# Side-chain replacements at a nanobody interface with a cysteine methyltransferase

## The starting design and its footprint

The starting design was a 117-residue nanobody (VHH) set against a cysteine methyltransferase from Gammaproteobacteria, possibly a single domain of that protein. All structures and binding outcomes described here were predicted by computation, and none came from an assay.

Target sequence: MKHDDQLRIYSVLNAIPSGLVTSYGCVATLAQLPRGARQVGRLLSQLPAETTLPWHRVLRADGAIAFPQNSPSYRRQLQQLESEGVTVTQGRVDLSEFGWKG

Starting nanobody sequence: QVQLVESGGGLVQPGGSLRLSCAASRSSLRFLLAGWYRQAPGKERESVASHSFGGSTDYADSVKGRFTISRDNAKNTVYLQMNSLKPEDTAVYYCTTVDLTTVKQSWGQGTQVTVSS

Predicted complex (target, then binder):
């Protein structure tokens, strides 16, 4: 992935407000990388553990947390979303209520 | 704010090699996206190589197979190994970083690479 593509993705990620969420596809579109949802997912999975970039605010297009429900990553994402007032029901967030428009 | 200083540029014949170094200070490279750009006379600045935090690399098509980006976090330094240099590689080469906590991009002062017979 080119340096400028990575910079744009991180810039979009950093702009997502606390209490709101978006999808991998929406991040890719805003970063001018259409059809880049899988590339966004790969880039976010490589973030340092110490990051303050809000990777937890990014979900699948249907509002689902992308990690297996019994995984440490799922639990971390769930806890961070709930701490920001985002309701998670059976691994899914209602994007009509919590969706960030960009 | 990270401070970046490039070195290793110079005059080299076609087919030669150079190794550029980018020493970082005031911040660790550990949490940075790192890259190299270049700007030739009369041209726009262009991406040459990128080294993600996760270790993935990317290269401009014009340099693939000839250039290698690497980093040494213990020495707080990013490298660009340039082999099989061509006259069209003549440019000022800039090191750049993006802080993954603030998304702030920083640039070095640049180092001149001239490939001429």
């Amino acid at each position: 992935m080119k340096h400028d593509d990575q910079l744009r993705i991180y810039s979009v990620l950093n702009a997502i407000p606390s209490g709101l969420v978006t999808s991998y596809g929406c991040v890719a579109t805003l970063a001018q990388l259409p059809r880049g949802a899988r590339q966004v997912g790969r880039l976010l999975s490589q973030l340092p553990a110490e990051t303050t970039l809000p990777w937890h605010r990014v979900l699948r297009a249907d509002g689902a947390i992308a990690f297996p429900q019994n995984s440490p990553s799922y639990r971390r994402q769930l806890q961070q979303l709930e701490s920001e007032g985002v309701t998670v029901t059976q691994g899914r967030v209602d994007l009509s209520e919590f969706g960030w428009k960009g | 704010q990270v401070q970046l200083v490039e070195s290793g540029g110079g005059l080299v014949q076609p087919g030669g090699s150079l190794r550029l170094s980018c020493a970082a200070s005031r911040s660790s490279l550990r949490f940075l996206l790192a890259g190299w750009y270049r700007q030739a006379p009369g041209k726009e600045r262009e991406s040459v190589a990128s080294h993600s935090f996760g270790g993935s690399t990317d290269y401009a098509d014009s340099v693939k197979g000839r250039f290698t980006i690497s980093r040494d976090n213990a020495k707080n330094t990013v490298y660009l190994q340039m082999n099989s240099l061509k006259p069209e590689d003549t440019a000022v080469y800039y090191c750049t970083t993006v802080d993954l906590t603030t998304v702030k991009q920083s640039w070095g002062q640049g180092t001149q690479v001239t490939v001429s017979s």

Residues are numbered sequentially along each chain, not by an antibody scheme. The nanobody lay along the target's N-terminal helix. Binder Leu33, Tyr37 and Ser50 gathered around target His3, with Tyr37 also hydrogen-bonded to Asp4. Binder Asp58 met Met1 and Lys2, while Val98 covered Leu7 and Val103 reached Asn14 and Leu53. On a neighboring target loop, Pro48 lay against binder Phe53 and Leu100, and Glu50 formed a salt bridge with binder Arg30.

Each variant was built from, and compared with, the running best.

## The target's N terminus and first helix

Variant 1 combined L33A and A34V in CDR1. Leu33 had rested against target His3 and Gln6, while Ala34 only grazed His3. As a result of these replacements, much of the predicted affinity was lost. No reliable binding arrangement emerged, and the effect of shortening one side chain could not be separated from that of enlarging its neighbor.

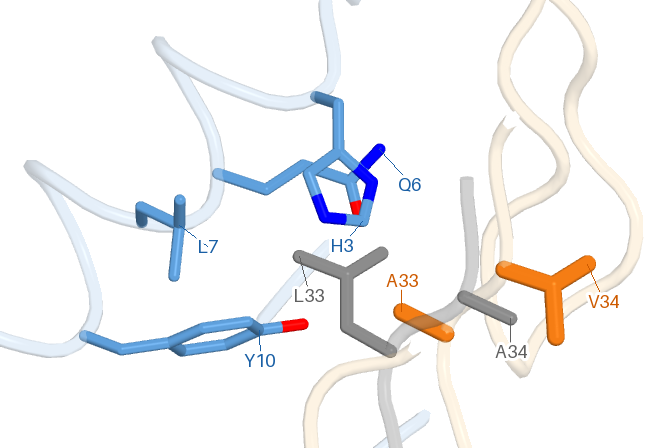
L33A and A34V near target His3, Gln6, Leu7 and Tyr10, with old side chains in gray, new ones in orange and target residues in blue. In every panel, a dashed line is a polar contact in that particular model; the text goes by what most predictions agree on, which may be fewer bonds.

Variant 2 carried D58N, at a CDR2 position that lay against target Met1 and Lys2. Its computed affinity, compared with that of the running best, was far lower. The nanobody could not be placed with confidence. Asparagine keeps the size of aspartate but drops its charge, so attraction to the positively charged Lys2 probably mattered.

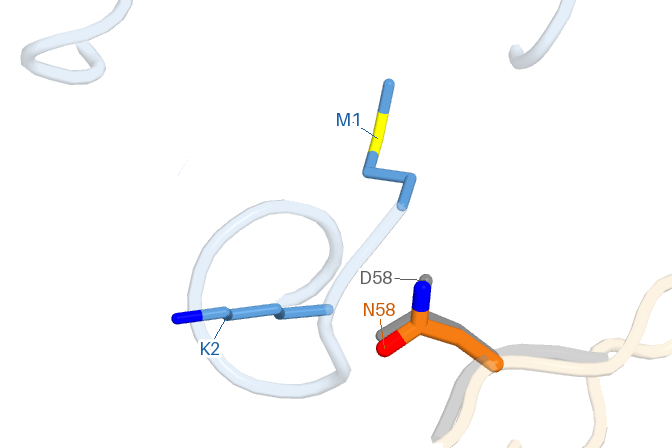
D58N beside target Met1 and Lys2.

Variant 3 paired L33A with L100G, removing the leucines that touched target His3 and Gln6 (from CDR1) and Pro48 (from CDR3). In this variant, the binder's modelled hold on the target was stronger. Ala33 still reached Gln6, Gly100 made no lasting contact, and binder Ser50 gained a hydrogen bond to the backbone of target Met1. Less bulk may have let the nanobody seat more closely, although neither replacement could be credited alone. Both were carried forward in the new running best.

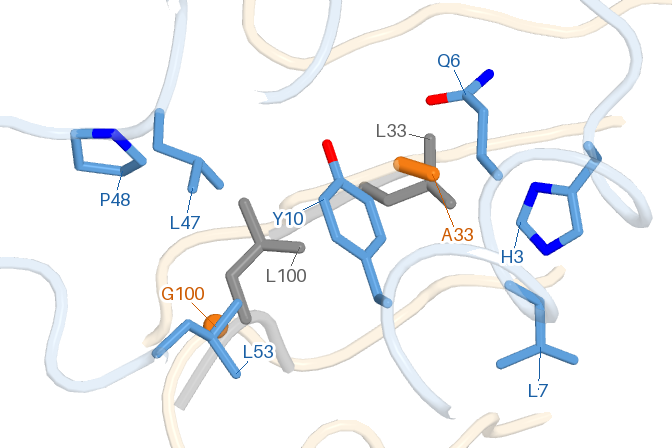
L33A and L100G among target His3, Gln6, Leu7, Tyr10, Leu47, Pro48 and Leu53.

Variant 4 introduced S50G in CDR2, where the serine bonded to target Met1 and leaned on His3. The predicted effect was a severe impairment. Gly50 scarcely reached His3, and the nanobody shifted. Binder Asp58 left Met1 for His3, and the Gly100 backbone bonded to target Thr51, while binder Ala33 lost Gln6 and Thr96 lost His3. The serine seemed to fix the nanobody's position in a way the new contacts could not make up for.

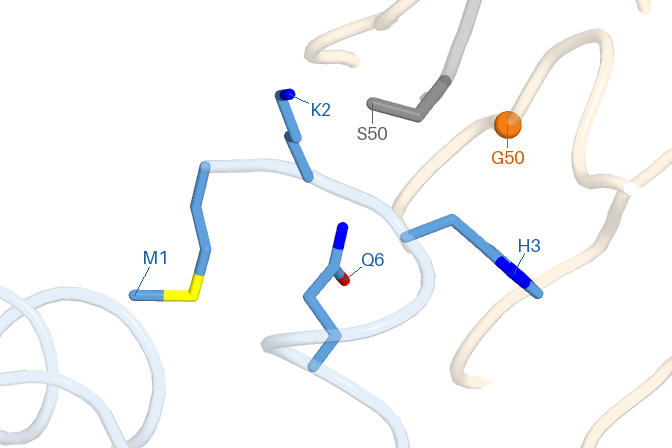
S50G near target Met1, Lys2, His3 and Gln6.

Variant 5 joined L32I to S50G. Leu32, in CDR1, sat against target Tyr10 and Pro48, and Ser50 held Met1 and His3. With these replacements, predicted affinity fell sharply. No dependable complex was obtained. Since S50G had been damaging by itself, little could be concluded about the isoleucine.

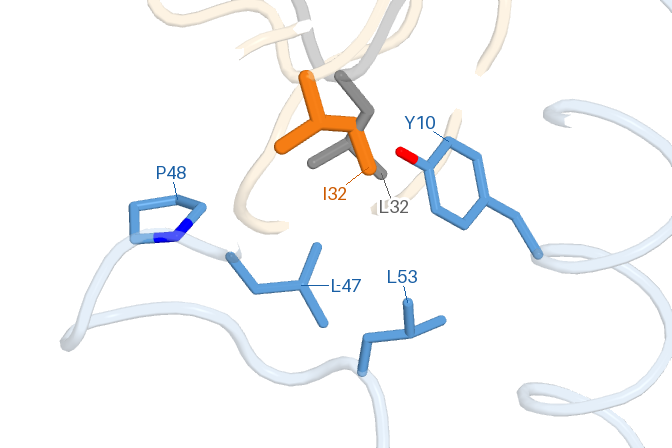
L32I beside target Tyr10, Leu47, Pro48 and Leu53.

Variant 6 combined A34S and S50F, changing a residue at the fringe of target His3 and the serine bonded to Met1. Its modelled affinity was much lower than that of the running best. Phe50 touched His3 but could not form the serine's hydrogen bond, and Ser34 found no steady partner. The nanobody moved, with the backbone of Gly100 and Thr101 bonding to target Thr51 and Thr52, while binder Leu32 lost Tyr10 and Pro48 and Ala33 lost Gln6. The bulky ring may have forced this move, though it was not tested alone.

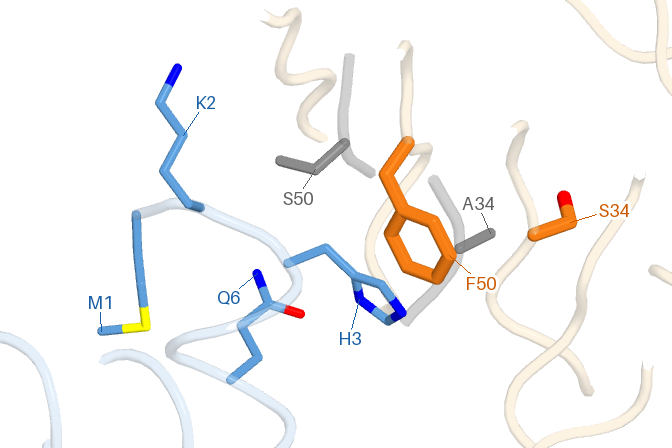
S50F and A34S near target Met1, Lys2, His3 and Gln6.

## The Gln46–Pro48 stretch and its surroundings

Variant 7 carried F53L and G100L. Phe53, in CDR2, covered target Leu47 and Pro48, while Gly100, now returned to its original leucine, had no stable contact. The binder's predicted hold was much weaker. Its placement became uncertain. Aromatic rings stack well against proline, so losing the ring was one plausible cause, and renewed bulk at position 100 was another.

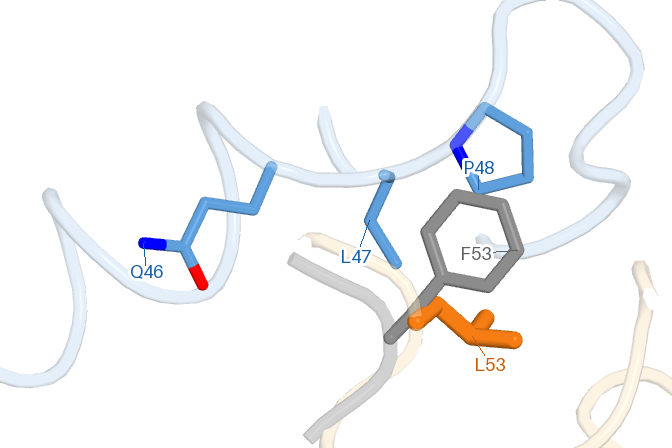
F53L beside target Gln46, Leu47 and Pro48.

Variant 8 paired A34Y with G54N, at positions that only brushed target His3 and Gln46, respectively. The computed outcome was a major impairment, with no well-defined complex. Tyrosine may have been too large for its site, or the CDR2 turn may have needed the flexibility of glycine. The faint original contacts did not explain the result.

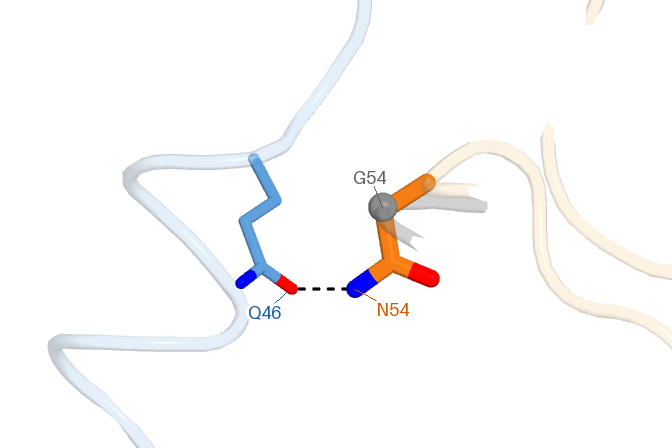
G54N beside target Gln46.

Variant 9 combined L32I and F53N. The two original residues shared target Pro48, with Leu32 also touching Tyr10 and Phe53 touching Leu47. As a result of this pair, a large part of the expected affinity was lost. The nanobody had no convincing position. A small polar amide would cover this hydrophobic patch poorly, and the branching of isoleucine near the backbone may have added to the problem.

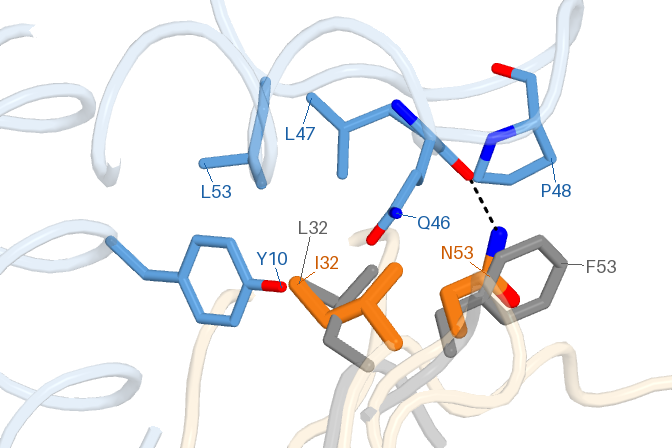
L32I and F53N near target Tyr10, Gln46, Leu47, Pro48 and Leu53.

Variant 10 joined F53L, at the Leu47–Pro48 patch, to Q105E in CDR3. Gln105 had hydrogen-bonded to target His3 and rested on Leu7. Predicted affinity was far below that of the running best, and no trustworthy arrangement was found. Besides the missing ring, glutamate would give up the amide's hydrogen-bond donor and bring a negative charge to the helix face bearing target Asp4. Either replacement could have been responsible.

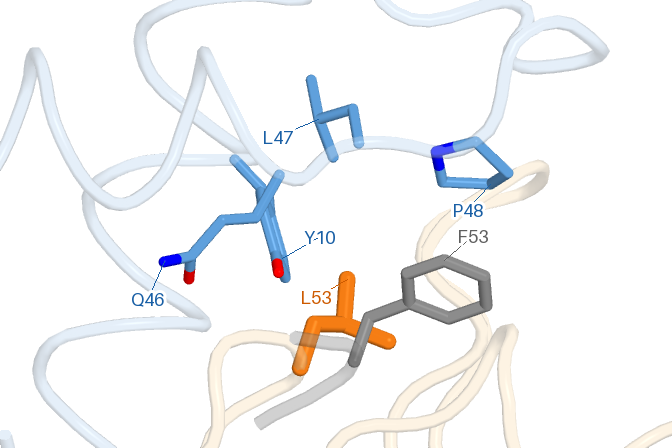
F53L with target Tyr10, Gln46, Leu47 and Pro48.

## The binder's CDR loops along the two helices

Variant 11 carried V103A in CDR3, where the valine lay against target Tyr10 and Asn14. In this variant, the modelled hold was far weaker. The binding mode was no longer resolved. Such a large effect from trimming two methyl groups suggested that the valine supplied important nonpolar contact at this end of the helix.

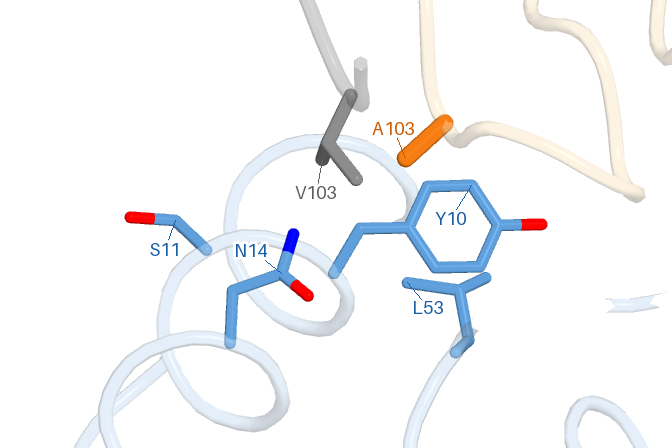
V103A among target Tyr10, Ser11, Asn14 and Leu53.

Variant 12 combined S50I and S52Y in CDR2. Ser50 engaged target Met1 and His3, and Ser52 lightly touched Gln6, Leu43 and Gln46. The prediction was a heavy impairment, with no credible placement. Isoleucine lacks the hydroxyl that bonded to Met1, and both larger side chains may have crowded the interface.

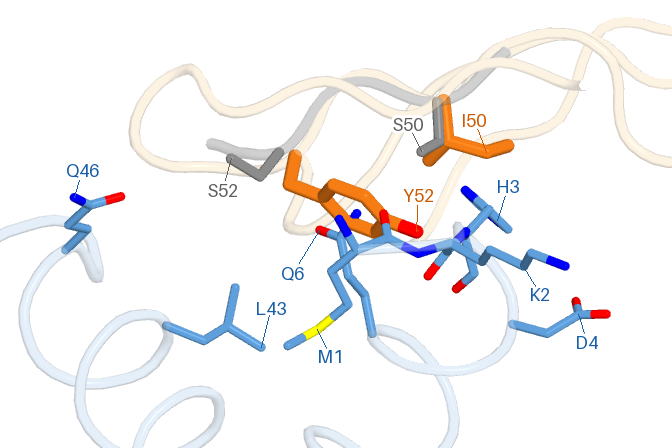
S52Y and S50I, laid onto the earlier design's pose, with target Met1, Lys2, His3, Asp4, Gln6, Leu43 and Gln46.

Variant 13 paired A33Q with G54S. Ala33 touched target Gln6, and Gly54 skimmed Gln46. These replacements cost much of the computed affinity and left the complex poorly defined. Glutamine may have fitted badly in the space beside Gln6, or serine may have strained the CDR2 turn, but the two possibilities were not separated.

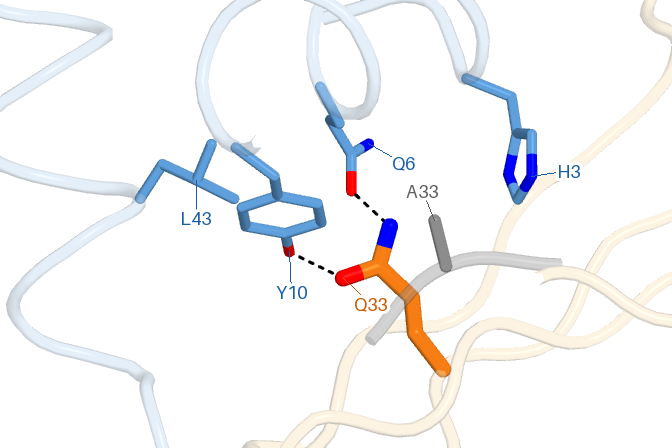
A33Q near target His3, Gln6, Tyr10 and Leu43.

Variant 14 introduced S56D in CDR2, where the serine made only glancing contact with target Gln46. Its predicted affinity, compared with that of the running best, was higher. Asp56 formed a salt bridge with target Arg42 and a hydrogen bond with Gln46, and binder Ser52 also gained a hydrogen bond to Gln46. The carboxylate apparently suited the positive charge and amide donor that this helix presented. S56D was carried forward, and the variant became the running best.

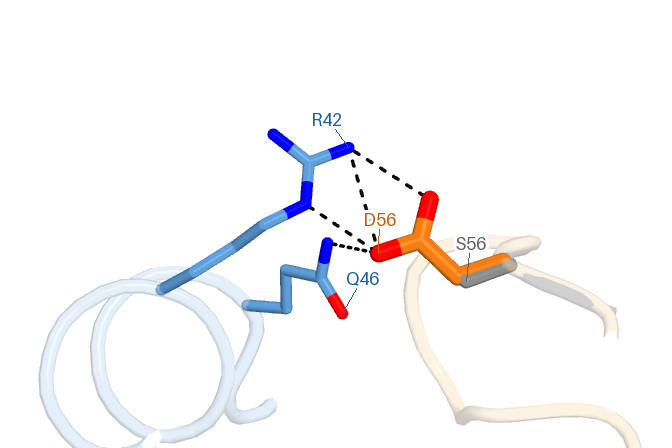
S56D beside target Arg42 and Gln46.

Variant 15 carried F53P alone, replacing the ring that covered target Leu47 and Pro48. The binder's expected hold was much weaker, and no firm placement was obtained. Every variant lacking Phe53 had fared badly, consistent with a need for its broad aromatic surface, although proline could also have distorted CDR2.

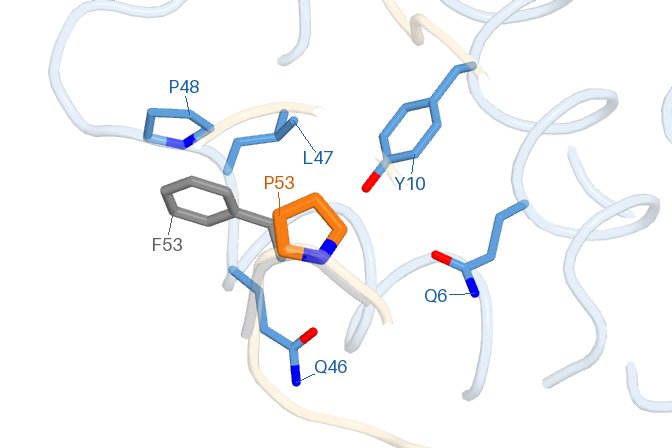
F53P, laid onto the earlier design's pose, with target Gln6, Tyr10, Gln46, Leu47 and Pro48.

## The surface facing His3

Variant 16 combined A33D in CDR1 and T96E in CDR3, whose original residues touched target Gln6 and His3, respectively. The modelled effect was a severe impairment. The nanobody could not be reliably positioned. Burying carboxylates without a strongly positive partner is costly, which may explain the result, though neither was tested separately.

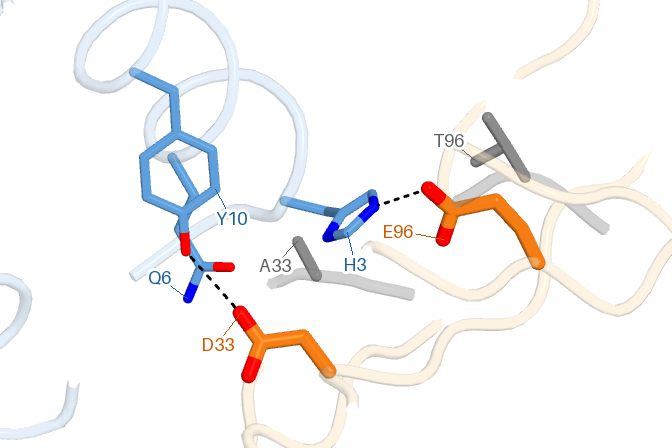
A33D and T96E near target His3, Gln6 and Tyr10.

Variant 17 carried S50A, removing only the hydroxyl from a serine that bonded to target Met1 and lay against Lys2 and His3. As a result, predicted affinity dropped steeply. Ala50 kept the contacts with Lys2 and His3, but the bond to Met1 was gone, as was that between binder Ser52 and target Gln46. Together with the glycine, phenylalanine and isoleucine variants, this suggested that position 50 needed its hydrogen bond as well as a compact shape.

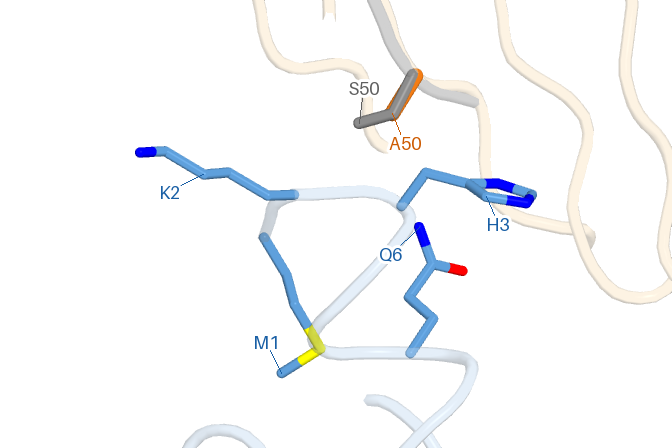
S50A near target Met1, Lys2, His3 and Gln6.

Variant 18 introduced G35D at the end of CDR1, where the glycine made only slight contact with target His3. Its computed affinity was far lower than that of the running best. No secure arrangement emerged. The aspartate may have intruded on the space for His3 or been repelled by target Asp4.

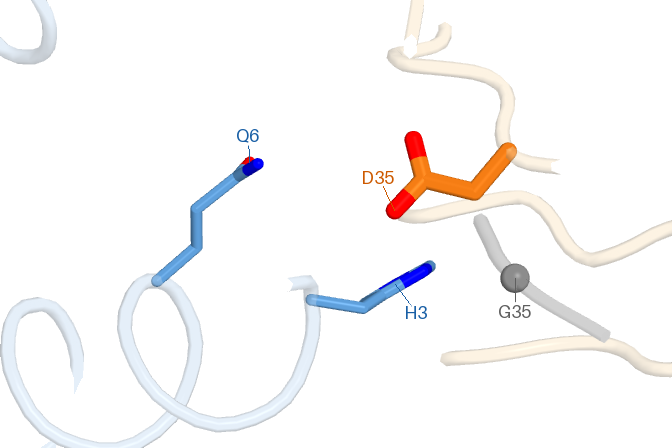
G35D near target His3 and Gln6.

Variant 19 carried G35R, placing a long, positive side chain at the same position beside target His3. The binder's predicted hold was much weaker, and its placement was unresolved. Since both charges were disfavored, lack of room or the cost of burying any charge seemed likelier than repulsion by Asp4.

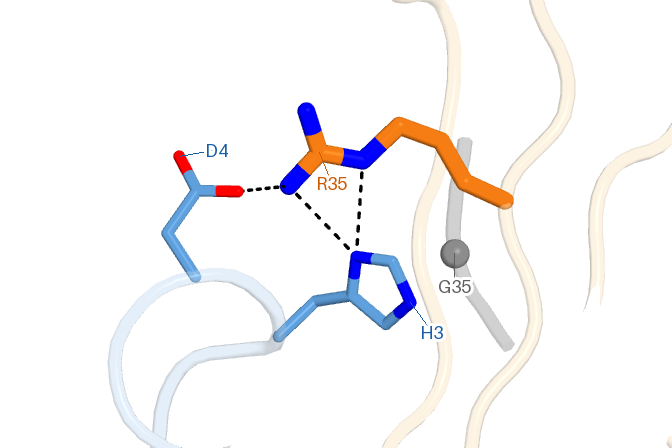
G35R near target His3 and Asp4.

## The resulting interface and the target's preferences

The overall best design was variant 14, which carried L33A, L100G and S56D. It was predicted to bind far better than the starting design, although its modelled interface was only moderately certain.

Final nanobody sequence: QVQLVESGGGLVQPGGSLRLSCAASRSSLRFLAAGWYRQAPGKERESVASHSFGGDTDYADSVKGRFTISRDNAKNTVYLQMNSLKPEDTAVYYCTTVDGTTVKQSWGQGTQVTVSS

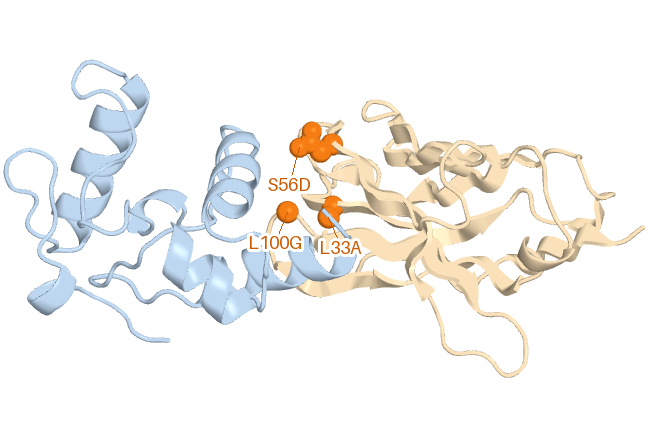
The whole final complex, with the target in pale blue, the binder in pale orange and side chains that differ from the start as orange spheres.

The predictions favored a compact binder surface around the target's N terminus, with serine at position 50 to bond to the Met1 backbone, glycine at 35 beside His3, and alanine at 33 in combination with glycine at 100. They also favored aspartates facing the target's basic residues, at 58 for Lys2 and at 56 for Arg42 and the neighboring Gln46. Nonpolar cover came from Phe53 over Leu47 and Pro48, Val103 against Tyr10, Asn14 and Leu53, and Leu32 against Tyr10 and Pro48, though Leu32 was never varied alone. Binder Arg30, Tyr37, Ser52, Thr96, Val98 and Gln105 completed the interface, but their individual importance was not established.

The predictions argued against removing the Ser50 hydroxyl, neutralizing Asp58, shrinking Val103 or giving up the Phe53 ring. They also disfavored adding bulk or charge to the binder surface that closed around target His3 and Gln6.